Minibinder mutants against a Pyrobaculum ASCH domain-containing protein

The starting design is a 63-residue helical minibinder that lies across a strand and neighbouring loops of its target, an ASCH domain-containing protein from Pyrobaculum. Every structure and binding effect described here is computed, not measured.

Target sequence: MVKSRSTSDVEENPPPSRRYILMSIKPRFGWEILSGRKKYELRRLAGPLVEPGDVVYLYFTKPTAAVAGRFTAGVVFVAPPSNIPQLLAELGDVGVGGEDMEYVRGARYAMLIQVREHAQCRAPVKLSDLGLRPPPSYRRLDRYMGARLDELCEPPPKPGT

Starting design: MEDLTDEEFFEVIFKKLKDKPALASFFAVAYLKGELSKEEFQDIINNPEKYEEFKKKWLKEYE

The predicted pose of the binder on its target:
């Protein structure tokens, strides 16, 4: 399929509704997301609400120490941690277990974020190259930095395009 | 009506819907997104027709 080219159409302004999250994650859990085994990510609701359609960039902590991938948020649940086991039972085998539940122990509310459209970055992106610091858990990322990550993380082109 | 804190309001949601945590979550998320006020929650939960309409909206989103 040949796309019509226009230089004005390649502006770096993202749509107003496109929203970005930067999330720190241990590499083991990050790879479970990028492999498709982990279909939901569980977090304390200790920051902004993640919303369906948010692009969640994953900063893999040490030793990787770089953004290695992303996913698009699907359905988002908010519930007390005591309700999460019932929600998980209704969702089935989604790659969230006891180790994940330790992250939300003692929180008043947890956020359970569906992983959609996961993708590995073409190459790891260092946050220092963007003047960013790793978040303690997650935070909203401004749209210009998000668009920059879209450029830097972009997966390799498919053969034959 | 007293302005409950967000924390107090969430306690009301999850207490009233203790047997339906996914639906309680949908109310809480709608509130956090600014799509639902505390007064609207109270009106919906006390009006069977509005409650069923809200549940249909929730079911469509959760397919």

In binder helix 1, Glu7 forms a salt bridge with target Arg108, Phe10 leans against target Tyr109, and Phe14 covers target Ala79, Pro80 and Tyr109. In helix 2, Pro21 meets target Gln86 and Leu87, while Ala22 and Ser25 lie against target Phe77, with Ser25 also hydrogen-bonding to the backbone of target Val78. Binder Val29 and Leu32 rest on that valine, Leu32 and Lys33 reach target Leu49, and Lys33 touches target Glu51. From helix 4, Tyr62 contacts target Val75 and Phe77. This design is the initial running best, and mutations always refer to the binder.

If p.Phe14Ile + p.Leu32Lys + p.Lys33Arg were the only difference from the running best, would binding remain the same?

Prediction: No, it would decrease sharply. No reliable bound structure emerges. Isoleucine may cover target Pro80 and Tyr109 less well than a ring, and Lys32 brings charge to nonpolar target Leu49 and Val78. Arg33 keeps its predecessor's charge, but the three effects cannot be separated.

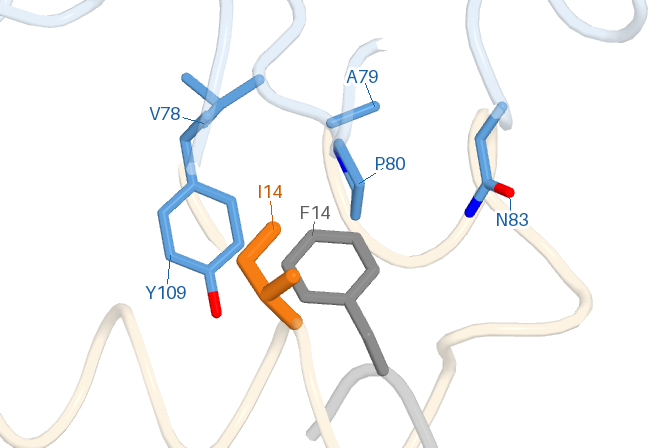
p.Phe14Ile near target Ala79, Pro80 and Tyr109, with the old side chain gray, the new one orange and target residues blue, as in all close-ups. The close-ups each come from a single predicted structure, whose polar contacts are dashed; the text goes by what most predictions agree on, which may be fewer bonds.

Would the binder bind better or worse after p.Phe14Tyr + p.Lys33Trp?

Prediction: Much worse, apparently. The mutant's placement is uncertain. Tyr14 adds a hydroxyl that may lack a partner around target Ala79 and Pro80, while Trp33 swaps a flexible positive chain for a bulky ring beside target Glu51.

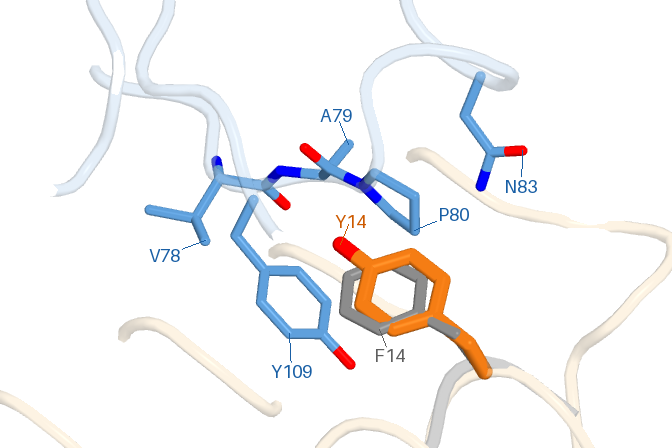
p.Phe14Tyr, overlaid on the earlier design's pose, near target Ala79, Pro80 and Tyr109.

Is p.Phe10Leu + p.Phe14Tyr + p.Ser25Ala an upgrade over the running best for binding?

Prediction: No, it's a large downgrade, with no dependable pose. Both phenylalanines against target Tyr109 change, and Ala25 lacks the hydroxyl to bond with the target Val78 backbone. Tyr14 recurs from the previous mutant, which makes it a suspect without proving anything.

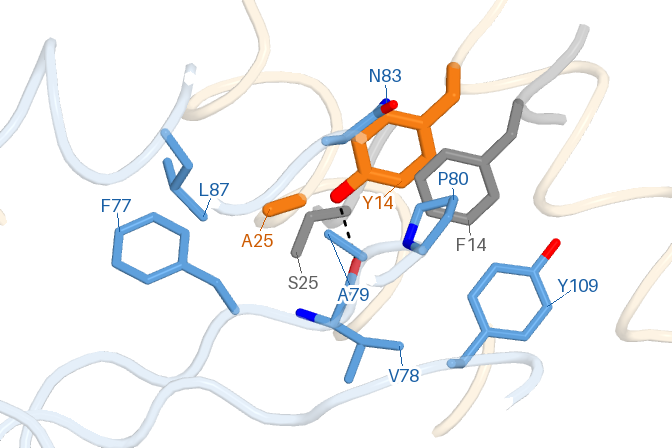
p.Phe14Tyr + p.Ser25Ala beside target Phe77, Val78, Pro80 and Tyr109.

If only p.Glu11Asp + p.Ser37Thr + p.Lys60Glu were changed, would binding remain the same?

Prediction: No, it would increase. Glu11 only grazes target Tyr109, whereas Asp11 hydrogen-bonds to it, including through backbone, and forms a salt bridge with target Arg108. Binder Phe10 also gains a backbone hydrogen bond with Tyr109. The shorter acid probably fits this loop better, though the mutations at 37 and 60, both off the interface, may contribute. This mutant becomes the running best.

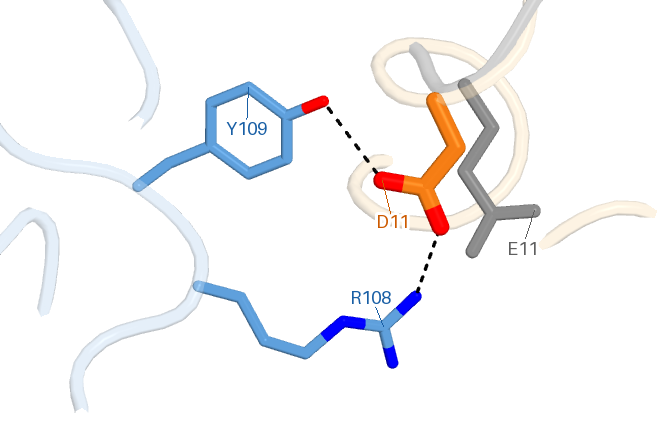
p.Glu11Asp beside target Arg108 and Tyr109.

Would binding be better or worse after p.Asp11Val + p.Ser25Phe?

Prediction: Far worse, and the binder finds no convincing position. Valine cannot reproduce the Asp11 salt bridge with target Arg108. Phe25 replaces a small hydrogen-bonding side chain with a ring that may not fit against target Phe77 and Val78.

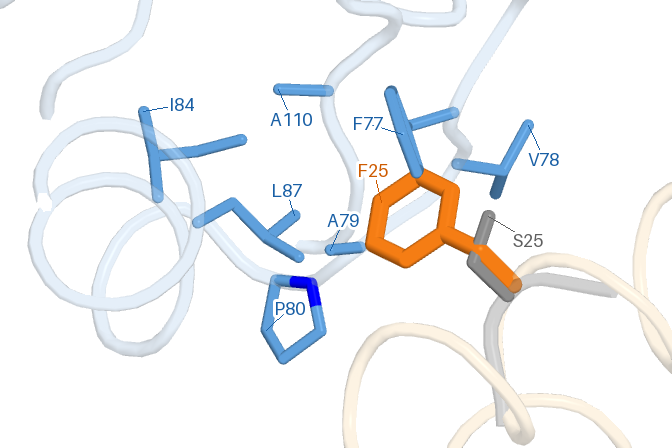
p.Ser25Phe, superimposed on the earlier design's pose, near target Phe77, Val78 and Leu87.

Is p.Asp11Glu + p.Val12Glu + p.Glu35Gly an upgrade for binding?

Prediction: No, it's a steep downgrade. Glu11 keeps the salt bridge with target Arg108 but loses the hydrogen bonds to target Tyr109. Binder Phe10 loses its bond to Tyr109 too, although Glu7 gains one, and Phe14 and Pro21 slip off target Tyr109 and Asn83, respectively. Charge alone seems insufficient at position 11, though Glu12 and Gly35, outside the interface, could also disturb the fold.

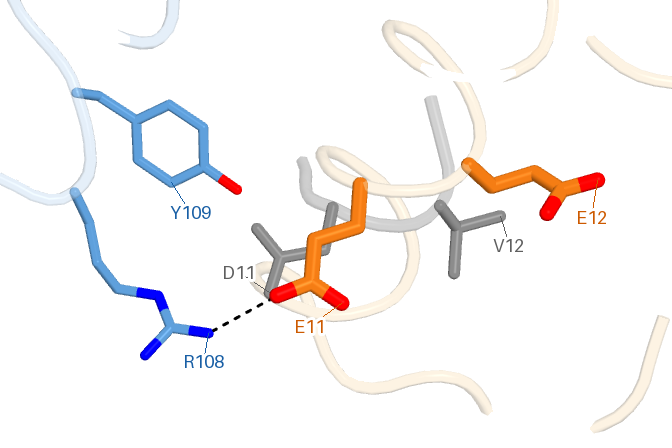
p.Asp11Glu + p.Val12Glu with target Arg108 and Tyr109.

If p.Phe10Leu + p.Pro48Asp were the only difference from the running best, would binding remain the same?

Prediction: No, it would increase. Leu10 preserves the nonpolar contact and backbone hydrogen bond with target Tyr109, so a ring appears unnecessary here, and binder Leu32 regains its contact with target Val78. Position 48, in helix 4, stays clear of the target. Credit cannot be divided, and the pair is carried forward in the running best.

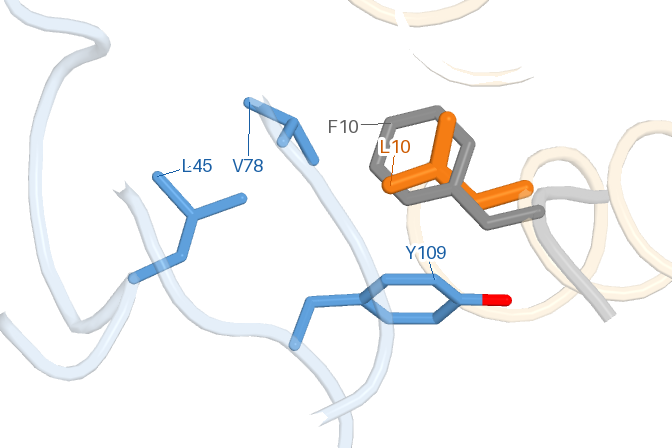
p.Phe10Leu among target Leu45, Val78 and Tyr109.

Would the binder bind better or worse after p.Glu7Pro + p.Leu10Ile + p.Ala22Ser?

Prediction: Worse. Pro7 trades the salt bridge to target Arg108 for backbone hydrogen bonds with Arg108 and Tyr109, and Ser22 gains hydrogen bonds to target Glu90. However, binder positions 10 and 11 lose their backbone bonds to Tyr109, and Phe14 shifts from Tyr109 to target Asn83. The new bonds apparently do not compensate for a displaced helix 1.

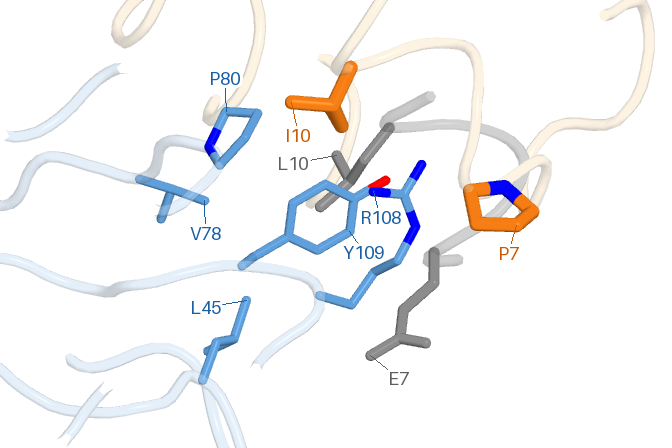
p.Glu7Pro + p.Leu10Ile near target Leu45, Arg108 and Tyr109.

Is p.Glu7Ala + p.Tyr62Phe an upgrade over the running best for binding?

Prediction: No, it's a sideways move. Ala7 still touches target Arg108 without a salt bridge, and Phe62 keeps target Val75 but leaves Phe77. Neither lost interaction looks essential, perhaps partly because binder Asp11 also pairs with Arg108. The running best stands.

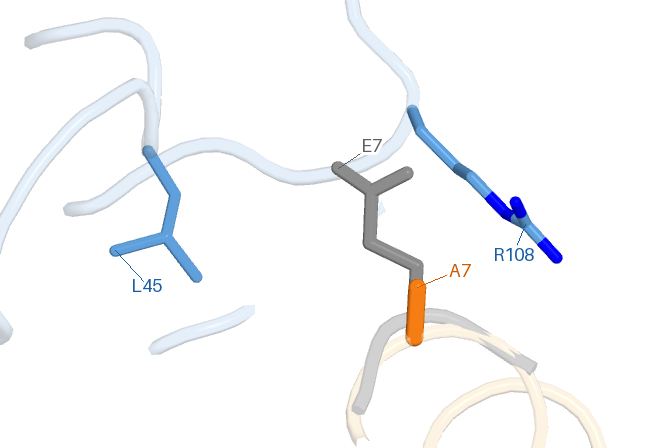
p.Glu7Ala beside target Leu45 and Arg108.

With p.Asp11Ser + p.Ala22Ser + p.Leu32His as the only difference, would binding remain the same?

Prediction: No, it would decrease greatly. Ser11 loses hold of target Arg108 and Tyr109, and binder Leu10 loses its bond to Tyr109 and Phe14 its contact there. The more polar His32 keeps target Leu49 but not Val78. New bonds from Ser22 to target Glu90 and Glu7 to Tyr109 seem too little to offset losses in both helices.

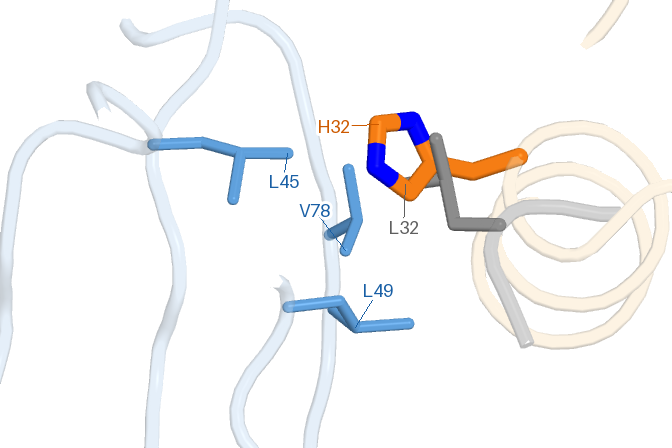
p.Leu32His near target Leu45, Leu49 and Val78.

Would binding be better or worse after p.Asp11Ile + p.Phe14Leu + p.Val29Tyr?

Prediction: Much worse, with no trustworthy complex to inspect. Ile11 has no charge to offer target Arg108, Leu14 removes the ring over target Pro80, and Tyr29 may crowd target Val78. Any of these could be responsible.

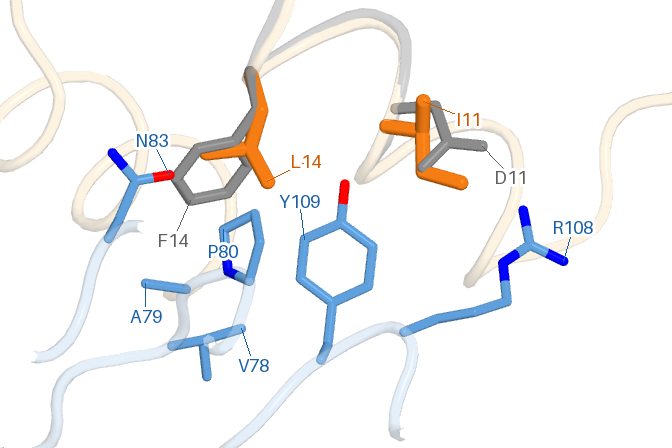
p.Asp11Ile + p.Phe14Leu, placed on the earlier design's pose, near target Pro80, Arg108 and Tyr109.

Is p.Asp3Gly + p.Ala30Ser + p.Leu59Arg an upgrade for binding?

Prediction: Yes, it's an upgrade. Position 3 lies in a loop, 30 in helix 2 and 59 in helix 4, and none holds the target before or after, so contacts do not explain the gain. All three pass into the running best.

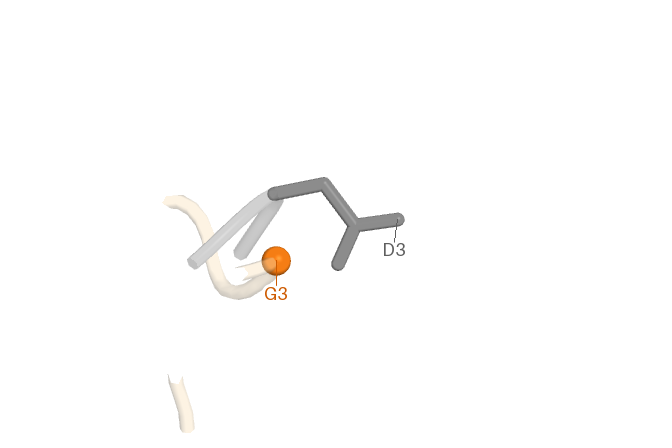
p.Asp3Gly, with no target residue near enough to draw.

If p.Asp11Ser + p.Arg59Asp were the only difference from the running best, would binding remain the same?

Prediction: No, it would decrease. Ser11 retains a backbone hydrogen bond with target Tyr109 but gives up the other bond and the salt bridge to target Arg108. Another backbone bond to Tyr109 passes from binder Leu10 to Glu7. Since position 59 remains off the interface, the missing aspartate at 11 is the likelier cause.

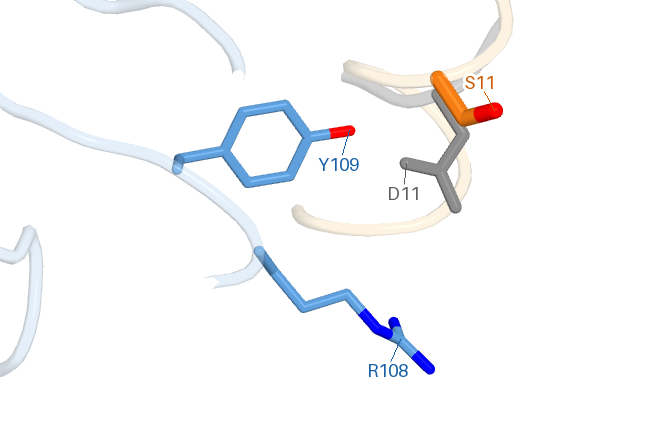
p.Asp11Ser beside target Arg108 and Tyr109.

Would the binder bind better or worse after p.Glu8Tyr + p.Pro21Ala + p.Ala28Arg?

Prediction: Far worse, and its position becomes unclear. In the running best, Glu8 only brushes target Arg108, Pro21 nestles against target Asn83 and Gln86, and Ala28 sits on target Val78. Losing the proline ring could loosen one end of helix 2, while a long, charged arginine probably suits the valine poorly.

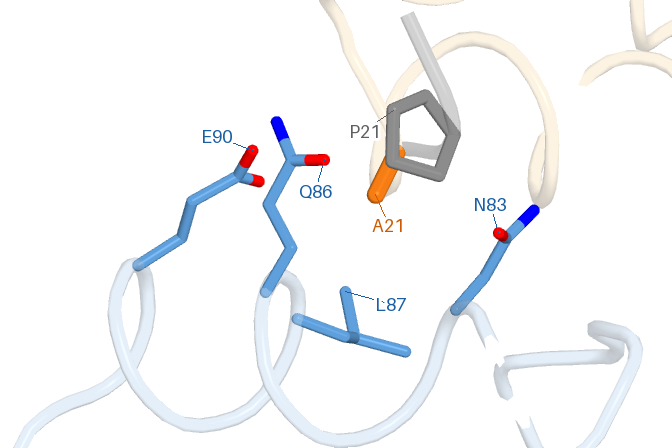
p.Pro21Ala near target Asn83, Gln86, Leu87 and Glu90.

Is p.Glu7Tyr + p.Asp11Leu + p.Val29Asn an upgrade over the running best for binding?

Prediction: No, it's a major downgrade, without a credible bound arrangement. Both acids that pair with target Arg108 disappear, and polar asparagine replaces the valine against target Val78. Given that Ala7 is tolerated, positions 11 and 29 are the stronger suspects.

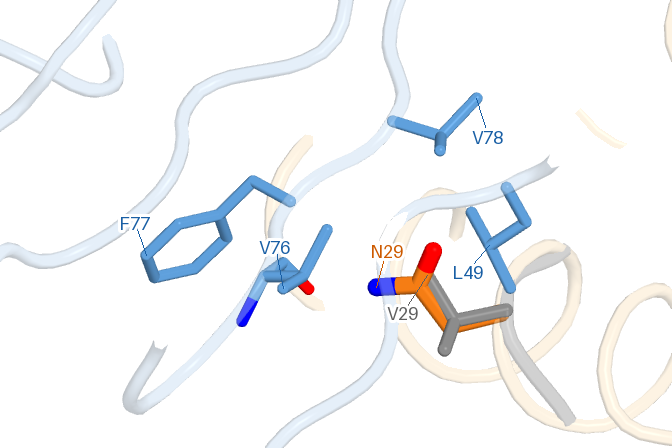
p.Val29Asn, laid over the earlier design's pose, near target Leu49, Phe77 and Val78.

If only p.Val29Pro + p.Leu32Arg were changed, would binding remain the same?

Prediction: No, it would drop steeply. The binder settles into no clear pose. Proline in mid-helix removes a backbone hydrogen-bond donor and may bend helix 2, while Arg32 puts charge where leucine meets nonpolar target Leu49 and Val78.

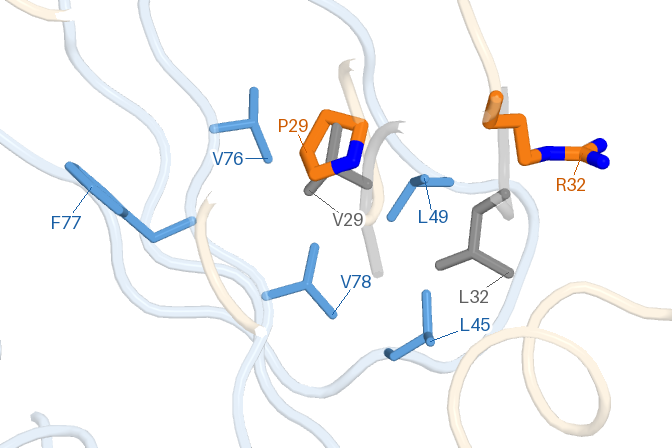
p.Val29Pro + p.Leu32Arg, overlaid on the earlier design's pose, near target Leu49 and Val78.

Would binding be better or worse after p.Ala22Ser + p.Ser30Ala + p.Arg59Glu?

Prediction: Neither, it should be similar. Like alanine, Ser22 only skims target Leu87 and Glu90, now brushing Phe77 too, and positions 30 and 59 stay off the target. Tolerance of Ser22 here suggests that its companion mutations drive the earlier declines. The running best is unchanged.

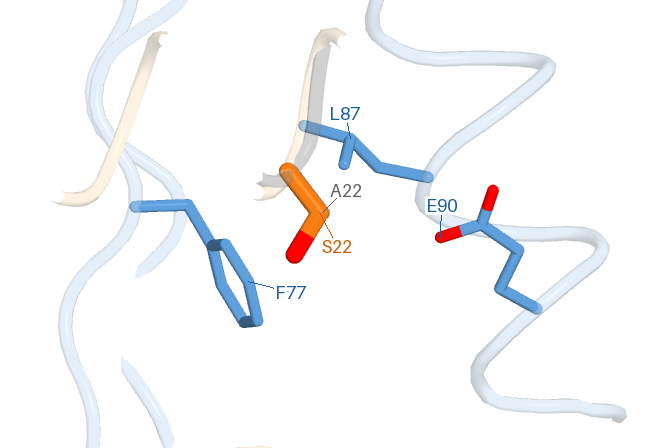
p.Ala22Ser near target Phe77, Leu87 and Glu90.

Is p.Leu10Gly + p.Ala22Arg an upgrade for binding?

Prediction: No, it's a downgrade. Arg22 gains contact with target Phe77 and Leu87 and a salt bridge to target Glu90. Gly10 keeps the backbone bond with target Tyr109 but has no side chain to set against it. That loss, together with glycine's tendency to weaken helices, may outweigh the gains.

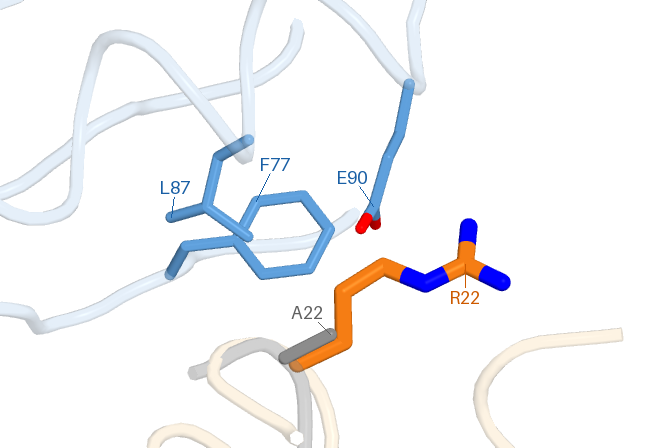
p.Ala22Arg among target Phe77, Leu87 and Glu90.

The best design overall carries p.Asp3Gly + p.Phe10Leu + p.Glu11Asp + p.Ala30Ser + p.Ser37Thr + p.Pro48Asp + p.Leu59Arg + p.Lys60Glu. It is predicted to bind far better than the starting design, with a confidently modelled interface.

Final design: MEGLTDEEFLDVIFKKLKDKPALASFFAVSYLKGELTKEEFQDIINNDEKYEEFKKKWREEYE

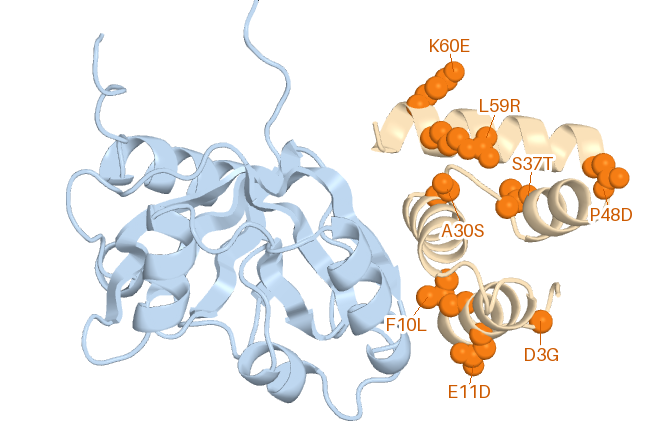
The final complex, with the target pale blue, the binder pale orange and side chains that differ from the start as orange spheres.

At target Arg108 and Tyr109, the predictions favor aspartate at binder position 11, flanked by a nonpolar side chain such as leucine at 10 and phenylalanine at 14. Along target Phe77 and Val78, they favor keeping small Ser25 with its hydrogen bond, compact Ala28 and Val29, and Leu32 reaching to target Leu49. Binder Pro21 and Lys33 are also retained, while positions 7, 22 and 62 accept modest changes.

The predictions argue against replacing Asp11 or Phe14, putting glycine at 10, or bringing bulk, charge or proline against target Val78. Extra bonds to target Glu90 do not rescue mutants that weaken the grip on Tyr109. Because every mutant combines mutations, these preferences for individual positions remain inferences.